The target is an AraC family transcriptional regulator.

Target sequence: MVRNVRAAEFETVPRAVVAVGNDYSAGFEVAPHKHRRGQLLYATCGVMLVGTAAGTWLVPPDQAVWIPPWTVHSMRSTGARLGTRNLFIEPGAIDGLPEDCRVVRITPLMRALVLEAVDLPLEYEADGRGGLIMNLLLHELRSLPVQPMNLPMPASGLLADLCHEFALAPDPHATIDDWCGRLAMSRRSFTRAFRTETGLSFAQWRQRACLFAAMPRLGRGEAVTSVALDLGYDSVAAFTTMFRRLLGDAPSRYFRQVADGHWPAAQA

Starting nanobody sequence: QLQLVESGGGLVQAGGSMRLSCAASRNVFFASMGWHRQAPGKQRELVAKIWAGEPNYADSVKGRFTISRDNTKNTVYLQMNSLKVEDTAVYYCAAEAFFGPRPYWGQGTQVTVSS

Computed backbone of the complex, before any changes:
């Protein structure tokens, strides 16, 4: 059983899949890095933030982020205990793996396969039970439902710079007009460009930026009232409504459940 | 417009103590906050940073310096004890995005440790 090791320690393992379990304390951080193998990074308890040049992904329990081969990425826990199970997958191990980062929902079958895979020896029997588990796991990975909970970033230019700056210290009352002034764009051109670059309206993107900014402080146990007011929400009720709409539960219930590794049924 | 403003620098005798402050113009949530320093003729180096309440220190300052953060005041502090002449540098506050183009820097504050 392989636990609490980094990708560099198994780059030469002669198997298509390496499965690793990690347990992290509060405030753990992995600096930006890359590796040959693609990675499925699955949260079994706690919540993590995963960052790439293309954006930031929120990964709660029952979800995972796919990170393509050679993609520079970093990870932060939200300040609570974090359990992960990782699959490191050779490029070309199976056709049809995503070429971009995405968050996926872990199905009950996939959960069982991943939990079994981390208990296999690194050099599992390719023509035996271990090989069958890993092959089924690869096929299941291609078909996992996509969850669109990310904070996308534009590729470059002044719009990207403004988005990165905003994400550091977001403001729930930021307006399109202010951004248009800073970018010297009409409102119509801005709205079109923003949706083209991010896939979201400015209001949707702003709301996600505020949510993502709140997660580290909420995850370490700071009061919802303090976090909501420090972000600039007019009331705790306004923040809680936004939080529940995006994540399905009120903040205190959400973090209690993710600490236990229990997740409510998917909500529409 | 995120702005980081350092204060608290100055002249101090070796063995003395000093506390630096960095006030952010807005609440900084989605970054580690930290301190870097640049001595004359040297490259800027990390001194300390804090993420989600967890500090991290350069080996040269462990046990002597303490970083802390007050979210209610949007301020990050660096308590520097047992100062050495080698600690003489311009100290810069930084907000280091989790993943982004580059850190956001303050203008710096001079710390001079005399023998």
């Amino acid at each position: 059983m392989v636990r609490n090791v980094r990708a560099a320690e198994f780059e030469t393992v002669p198997r298509a899949v390496v499965a690793v379990g990690n347990d992290y304390s509060a405030g753990f951080e992995v600096a930006p890095h890359k590796h040959r193998r693609g990675q499925l990074l699955y949260a079994t308890c706690g919540v993590m933030l995963v960052g790439t040049a293309a954006g930031t992904w929120l990964v709660p329990p029952d979800q995972a982020v796919w990170i393509p081969p050679w993609t520079v990425h970093s990870m932060r826990s939200t300040g609570a205990r974090l359990g992960t199970r990782n699959l490191f997958i050779e490029p070309g191990a199976i056709d049809g793996l995503p070429e971009d980062c995405r968050v996926v929902r872990i199905t009950p079958l996939m959960r069982a396969l991943v939990l079994e895979a981390v208990d296999l020896p690194l050099e599992y029997e390719a023509d035996g039970r271990g090989g069958l588990i890993m092959n089924l796991l690869l096929h299941e990975l291609r078909s996992l439902p996509v969850q669109p909970m990310n904070l996308p970033m534009p590729a470059s230019g002044l719009l990207a710079d403004l988005c990165h700056e905003f994400a550091l210290a977001p403001d729930p009352h930021a307006t399109i007009d202010d951004w248009c002034g800073r970018l010297a764009m009409s409102r119509r051109s801005f709205t079109r460009a923003f949706r083209t670059e991010t896939g979201l309206s400015f209001a949707q993107w702003r709301q996600r930026a505020c949510l993502f900014a709140a997660m580290p402080r909420l995850g370490r146990g700071e009061a919802v009232t303090s976090v909501a007011l420090d972000l600039g929400y007019d009331s705790v009720a306004a923040f809680t409504t936004m939080f529940r709409r995006l994540l399905g539960d009120a903040p205190s219930r959400y973090f209690r459940q993710v600490a236990d590794g229990h997740w409510p049924a998917a909500q529409a | 417009q995120l702005q980081l403003v350092e204060s608290g620098g100055g002249l101090v005798q070796a063995g003395g103590s000093m506390r630096l402050s960095c006030a952010a113009s807005r609440n900084v949530f989605f970054a580690s906050m930290g301190w870097h320093r640049q001595a004359p003729g040297k490259q800027r180096e990390l001194v300390a940073k804090i993420w989600a309440g967890e500090p991290n220190y350069a080996d040269s300052v462990k046990g002597r310096f303490t970083i802390s953060r007050d979210n209610t005041k949007n301020t990050v502090y660096l308590q520097m004890n047992s100062l050495k002449v080698e600690d003489t540098a311009v100290y810069y506050c930084a907000a280091e995005a989790f993943f982004g183009p580059r850190p956001y820097w303050g203008q710096g504050t001079q710390v001079t440790v005399s023998s």

All structures and outcomes here come from comparing computer predictions of the complex, not from measurements.

What does Y104D do to the nanobody's CDR3 loop? Tyr104 rests against the target's Glu165 and Leu168 and hydrogen-bonds to the Glu165 backbone. Predicted binding is weaker, so the starting design remains the baseline. The mutant has no reliable placement, but aspartate probably loses the ring's packing and brings a negative charge near a glutamate.

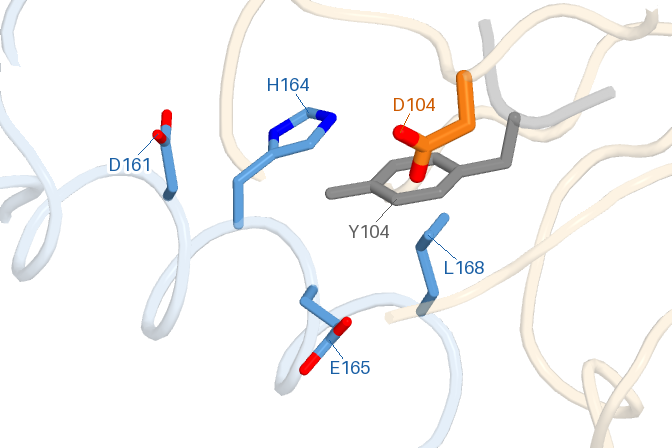
Y104D beside target Glu165 and Leu168, with the old side chain gray, the new one orange and target residues blue. Only one of the repeated predictions is pictured each time, with dashes for its possible hydrogen bonds; a bond that most other predictions lack is treated as absent in the text.

How does A97Y fare? The small Ala97, also in CDR3, sits against the target's Leu168. This mutant is predicted to bind far more weakly and is dropped. Its position is uncertain, though a likely explanation is that there is no room for tyrosine.

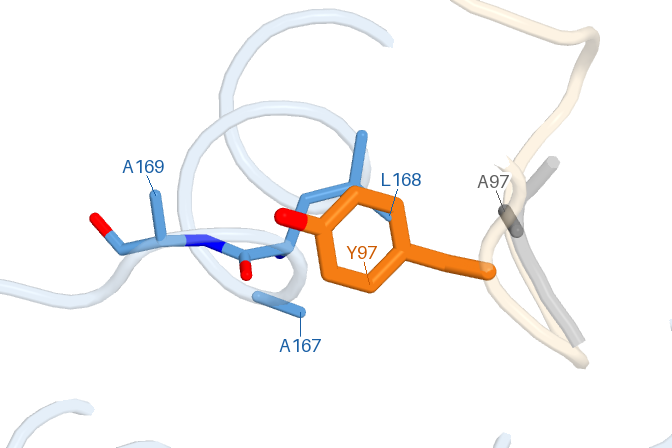
A97Y laid onto the baseline pose, near target Ala167, Leu168 and Ala169.

What about W51F together with F98Y? In CDR2, Trp51 touches the target's Gly27, Arg76 and Pro216 and hydrogen-bonds to the Ser77 backbone. In CDR3, Phe98 lies across a target patch that includes Leu49, Ser74 and Arg76. The pair weakens predicted binding and is set aside. With no dependable structure, neither change can be singled out.

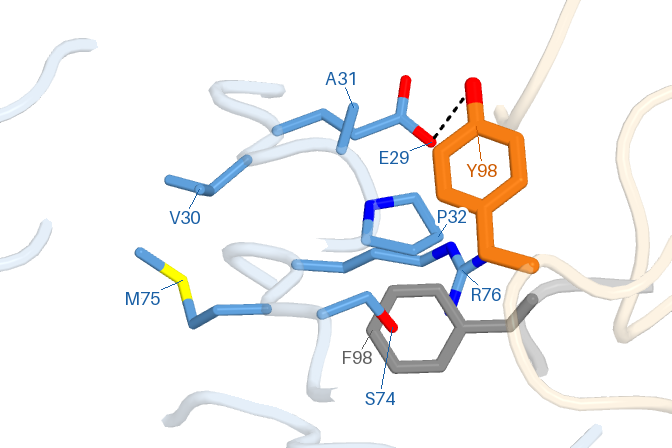
F98Y with target Glu29, Pro32, Ser74 and Arg76.

Does N27T matter in CDR1? Asn27 lies against the target's Asp230 and hydrogen-bonds to its backbone. Predicted binding is about the same, and the baseline stays. Threonine only grazes Asp230 and the target's Leu168, Ala169 and Arg217, which suggests that the asparagine's hydrogen bond contributes little.

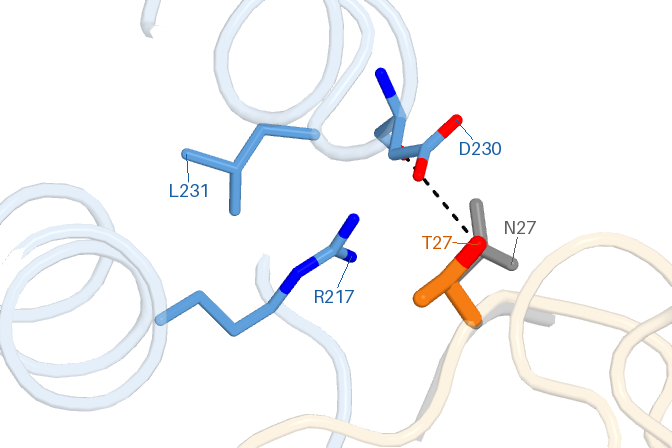
N27T near target Arg217, Asp230 and Leu231.

What happens with V28T plus A97F? Val28 in CDR1 just brushes the target's Leu168 and Ala169, while the binder's Ala97 presses on that leucine. Predicted binding is far weaker, and neither change is kept. No trustworthy pose emerges. Given the tyrosine result, the ring at 97 is the likelier cause, but this mutant does not isolate it.

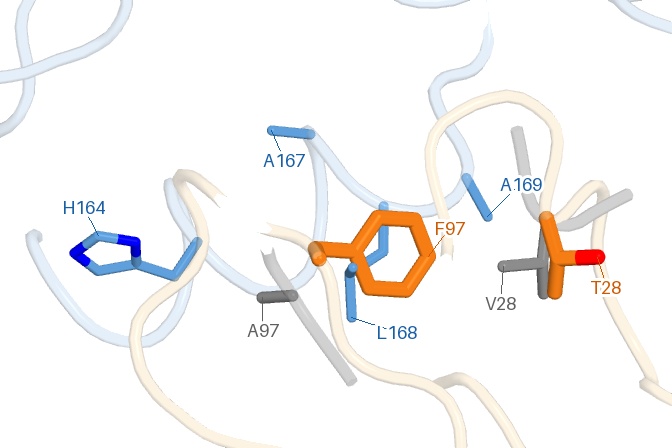
V28T and A97F laid onto the baseline pose, with target His164, Ala167, Leu168 and Ala169.

How does F98Y do alongside E54D? Glu54 in CDR2 touches the target's Ala26 and Gly27, and the binder's Phe98 covers the patch around target Leu49 and Arg76. The result is weaker predicted binding, so the baseline holds. The geometry is unresolved, although suspicion falls on the added hydroxyl at 98, which the earlier pairing shared.

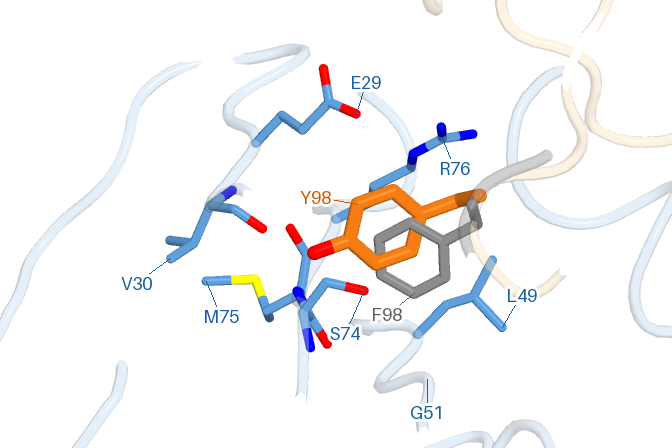
F98Y laid onto the baseline pose, among target Leu49, Ser74, Met75 and Arg76.

What comes of A52S? Ala52 in CDR2 makes only glancing contact with the target's Gly27 and Arg220. Predicted binding is stronger, and this mutant becomes the baseline. The serine hydroxyl hydrogen-bonds to target Arg220 and Glu222, plausibly anchoring the loop to charged groups that a methyl cannot engage.

The whole nanobody also shifts. Its Phe30 gains packing against target Arg217 and Val227, while its Phe29 loses contact with target Ala213 and a backbone hydrogen bond to Leu168. The binder's Asn27 stops packing against target Asp230, and its Arg26 approaches the similarly charged target Arg182. The gain may therefore reflect the rearrangement as well as the new bonds.

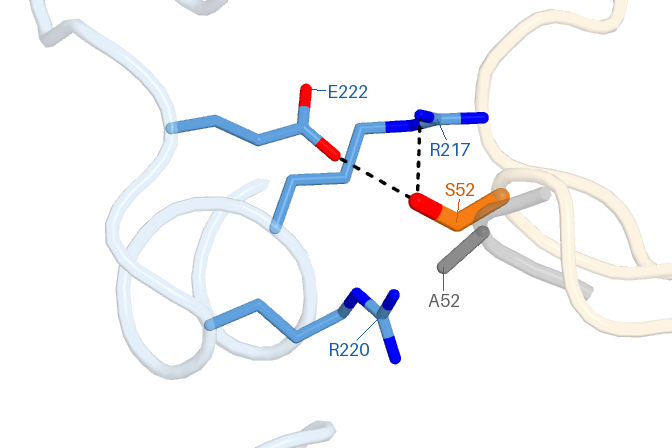
A52S with the old binder laid onto the new pose, beside target Arg217, Arg220 and Glu222.

What if the same position takes a charge, with S52D? Ser52 currently hydrogen-bonds to the target's Arg220 and Glu222. Predicted binding is essentially unchanged, so serine stays. Aspartate forms a salt bridge with Arg220 but sits close to the negative Glu222, and the attraction and repulsion may cancel.

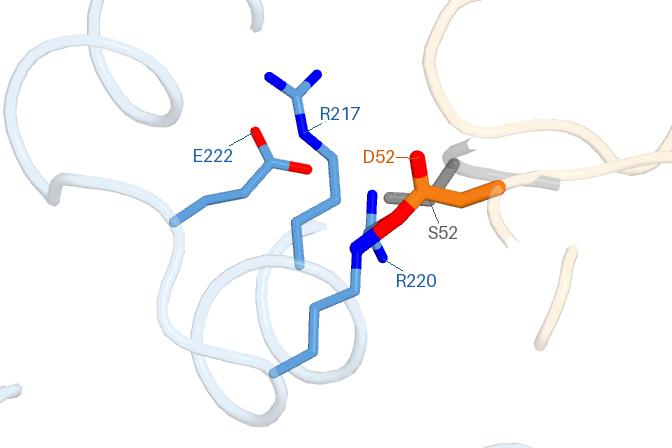
S52D beside target Arg217, Arg220 and Glu222.

How does A97R behave in the shifted pose? The binder's Ala97 now nestles against target Ala167 and Leu168, and its backbone hydrogen-bonds to target Arg76. Arginine makes predicted binding far weaker and is discarded. The mutant cannot be placed with confidence, but excess bulk would explain this result along with those for the aromatic rings.

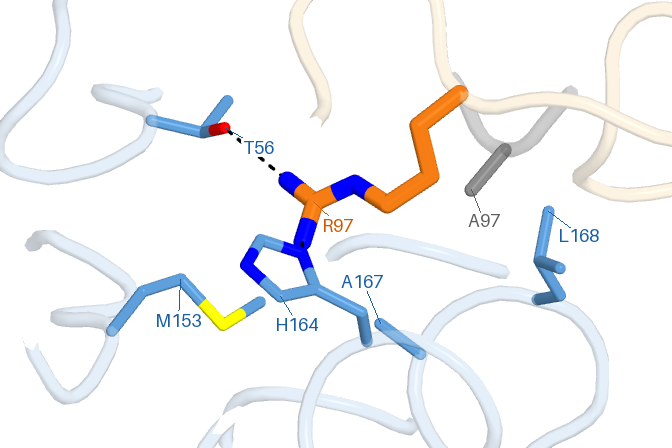
A97R among target Thr56, Met153, His164, Ala167 and Leu168.

What is the effect of F98Y with R102E? The binder's Phe98 now touches target Leu49, Arg76, Ser77 and Pro216. Further along CDR3, Arg102 forms a salt bridge with target Asp161 and leans on His164. Binding is predicted to be far weaker, and both changes are dropped. There is no reliable structure, but reversing the charge opposite Asp161 probably adds repulsion to any cost of the tyrosine.

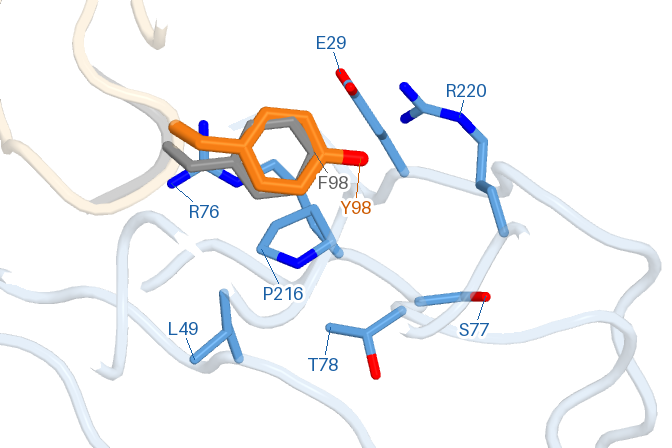
F98Y with target Leu49, Arg76, Ser77 and Pro216.

What does W51F do alone? In the current baseline, Trp51 lies against the target's Pro216 and Arg220. Predicted binding is stronger, and the change carries forward. Phenylalanine keeps those contacts and adds target Arg217, so the smaller ring seems to fit this helix more closely. That points to F98Y as the trouble in their earlier pairing, although the baseline pose was different then.

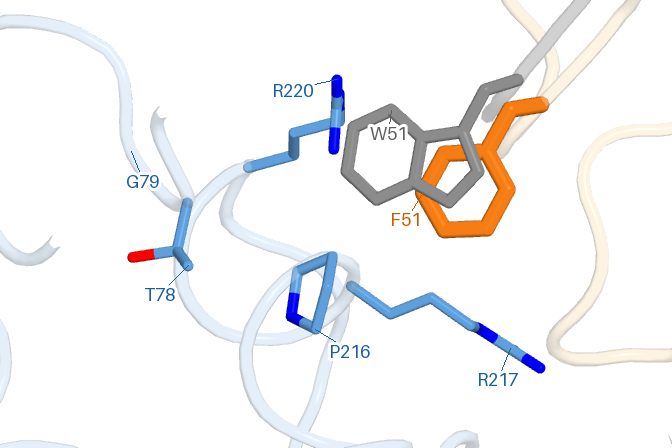
W51F beside target Pro216, Arg217 and Arg220.

How does CDR1 respond to F29A? Phe29 touches the target's Asp230, and its backbone hydrogen-bonds to target Arg217. The mutant shows stronger predicted binding and becomes the baseline. Alanine keeps the backbone bond and adds no contact, so the contacts do not explain the gain. Perhaps a large nonpolar ring is awkward beside the aspartate.

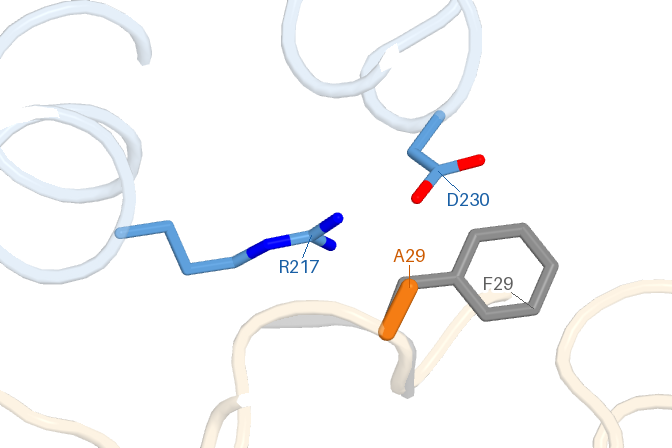
F29A near target Arg217 and Asp230.

What follows from combining E54D and P101I? The binder's Glu54 now only skims target Arg220, while Pro101 in CDR3 rests on target His164. Together they strengthen predicted binding, and both are kept. Asp54 settles against Arg220 in a salt bridge, whereas Ile101 finds no consistent partner. Elsewhere, the binder's Phe99 gains contact with target Leu49, and its Phe30 loses target Pro170. The salt bridge is a plausible cause, but the changes are not separated.

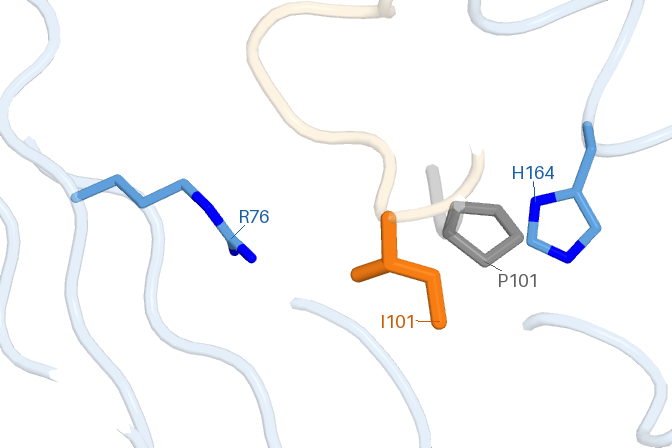
P101I with target Arg76 and His164.

And A97F combined with I101P? The binder's Ala97 still sits against target Ala167 and Leu168, and its Ile101, which reverts to proline here, has no stable contact. Predicted binding is far weaker, leaving the baseline as it is. The pose is uncertain and proline may contribute, but every mutant with a large residue at 97 has suffered similarly.

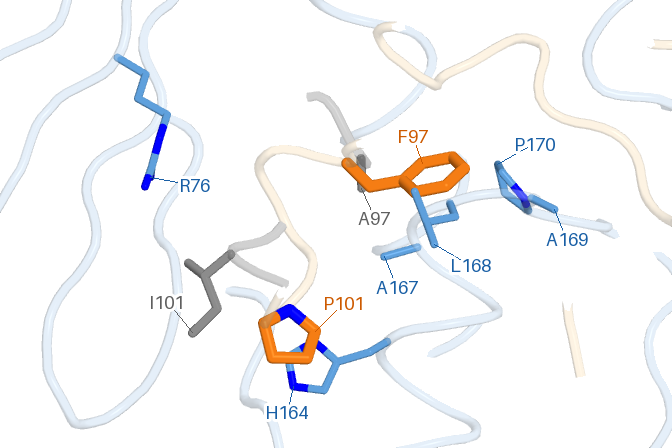
A97F and I101P laid onto the baseline pose, near target Arg76, His164, Ala167 and Leu168.

What do P55T and E96R do together? Pro55 in CDR2 has no lasting contact with the target, and Glu96 in CDR3 lightly touches target Leu168. Predicted binding comes out stronger, so both join the baseline. Their own contacts do not explain why: Thr55 has no steady partner, and Arg96 sits near the target's positive Arg76. The benefit may be indirect, since the binder's Ala31 now meets target Leu168, its Phe98 reaches target Arg220, and its Tyr104 hydrogen-bonds again to the backbone of target Glu165.

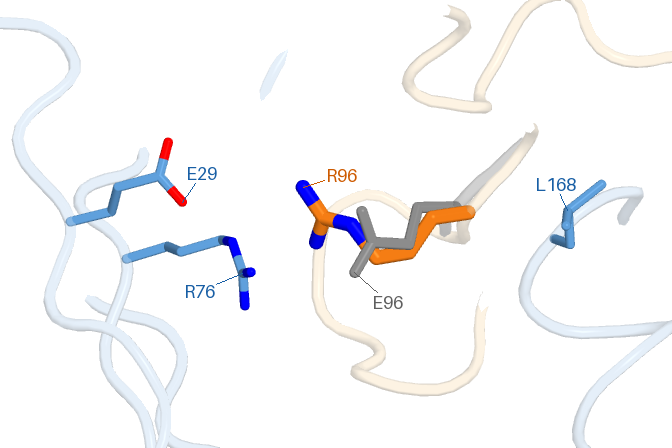
E96R near target Glu29, Arg76 and Leu168.

The best design overall carries F29A, W51F, A52S, E54D, P55T, E96R and P101I. Its predicted binding is far stronger than the starting design's, and its interface is modelled with confidence.

Final sequence: QLQLVESGGGLVQAGGSMRLSCAASRNVAFASMGWHRQAPGKQRELVAKIFSGDTNYADSVKGRFTISRDNTKNTVYLQMNSLKVEDTAVYYCAARAFFGIRPYWGQGTQVTVSS

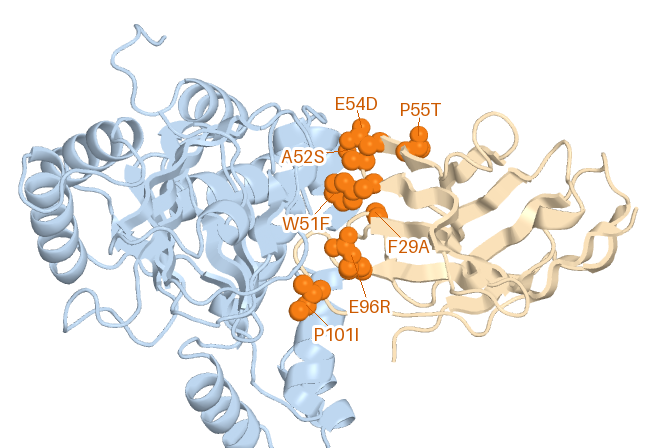
The whole final complex, with the target pale blue, the binder pale orange and side chains that differ from the start as orange spheres.

The predictions favor a binder that covers this target's nonpolar patches with phenylalanines. The binder's Phe30 lies among target Ala213, Val227 and Leu231, its Phe51 on Pro216 and the neighboring arginines, its Phe98 on Leu49 and Arg76, and its Phe99 on Leu49, Leu151 and Phe212. Beside target Leu168, they favor tyrosine at binder position 104 and a small alanine at 97. Alanine also suffices at 29, where the backbone makes the contact.

Around that core, they favor complementary polar groups: the binder's Ser52 for target Glu222, Asp54 for target Arg220, Arg102 for target Asp161 and, though never varied, Lys49 for target Glu29 and Arg26 for target Glu165. Binder Thr55 and Arg96 are favored as a pair, for unclear reasons. The clearest thing to avoid in the binder is bulk at 97, followed by aspartate at 104. Glutamate at 102 and tyrosine at 98 also look unfavorable, though both appear only in combination with another change.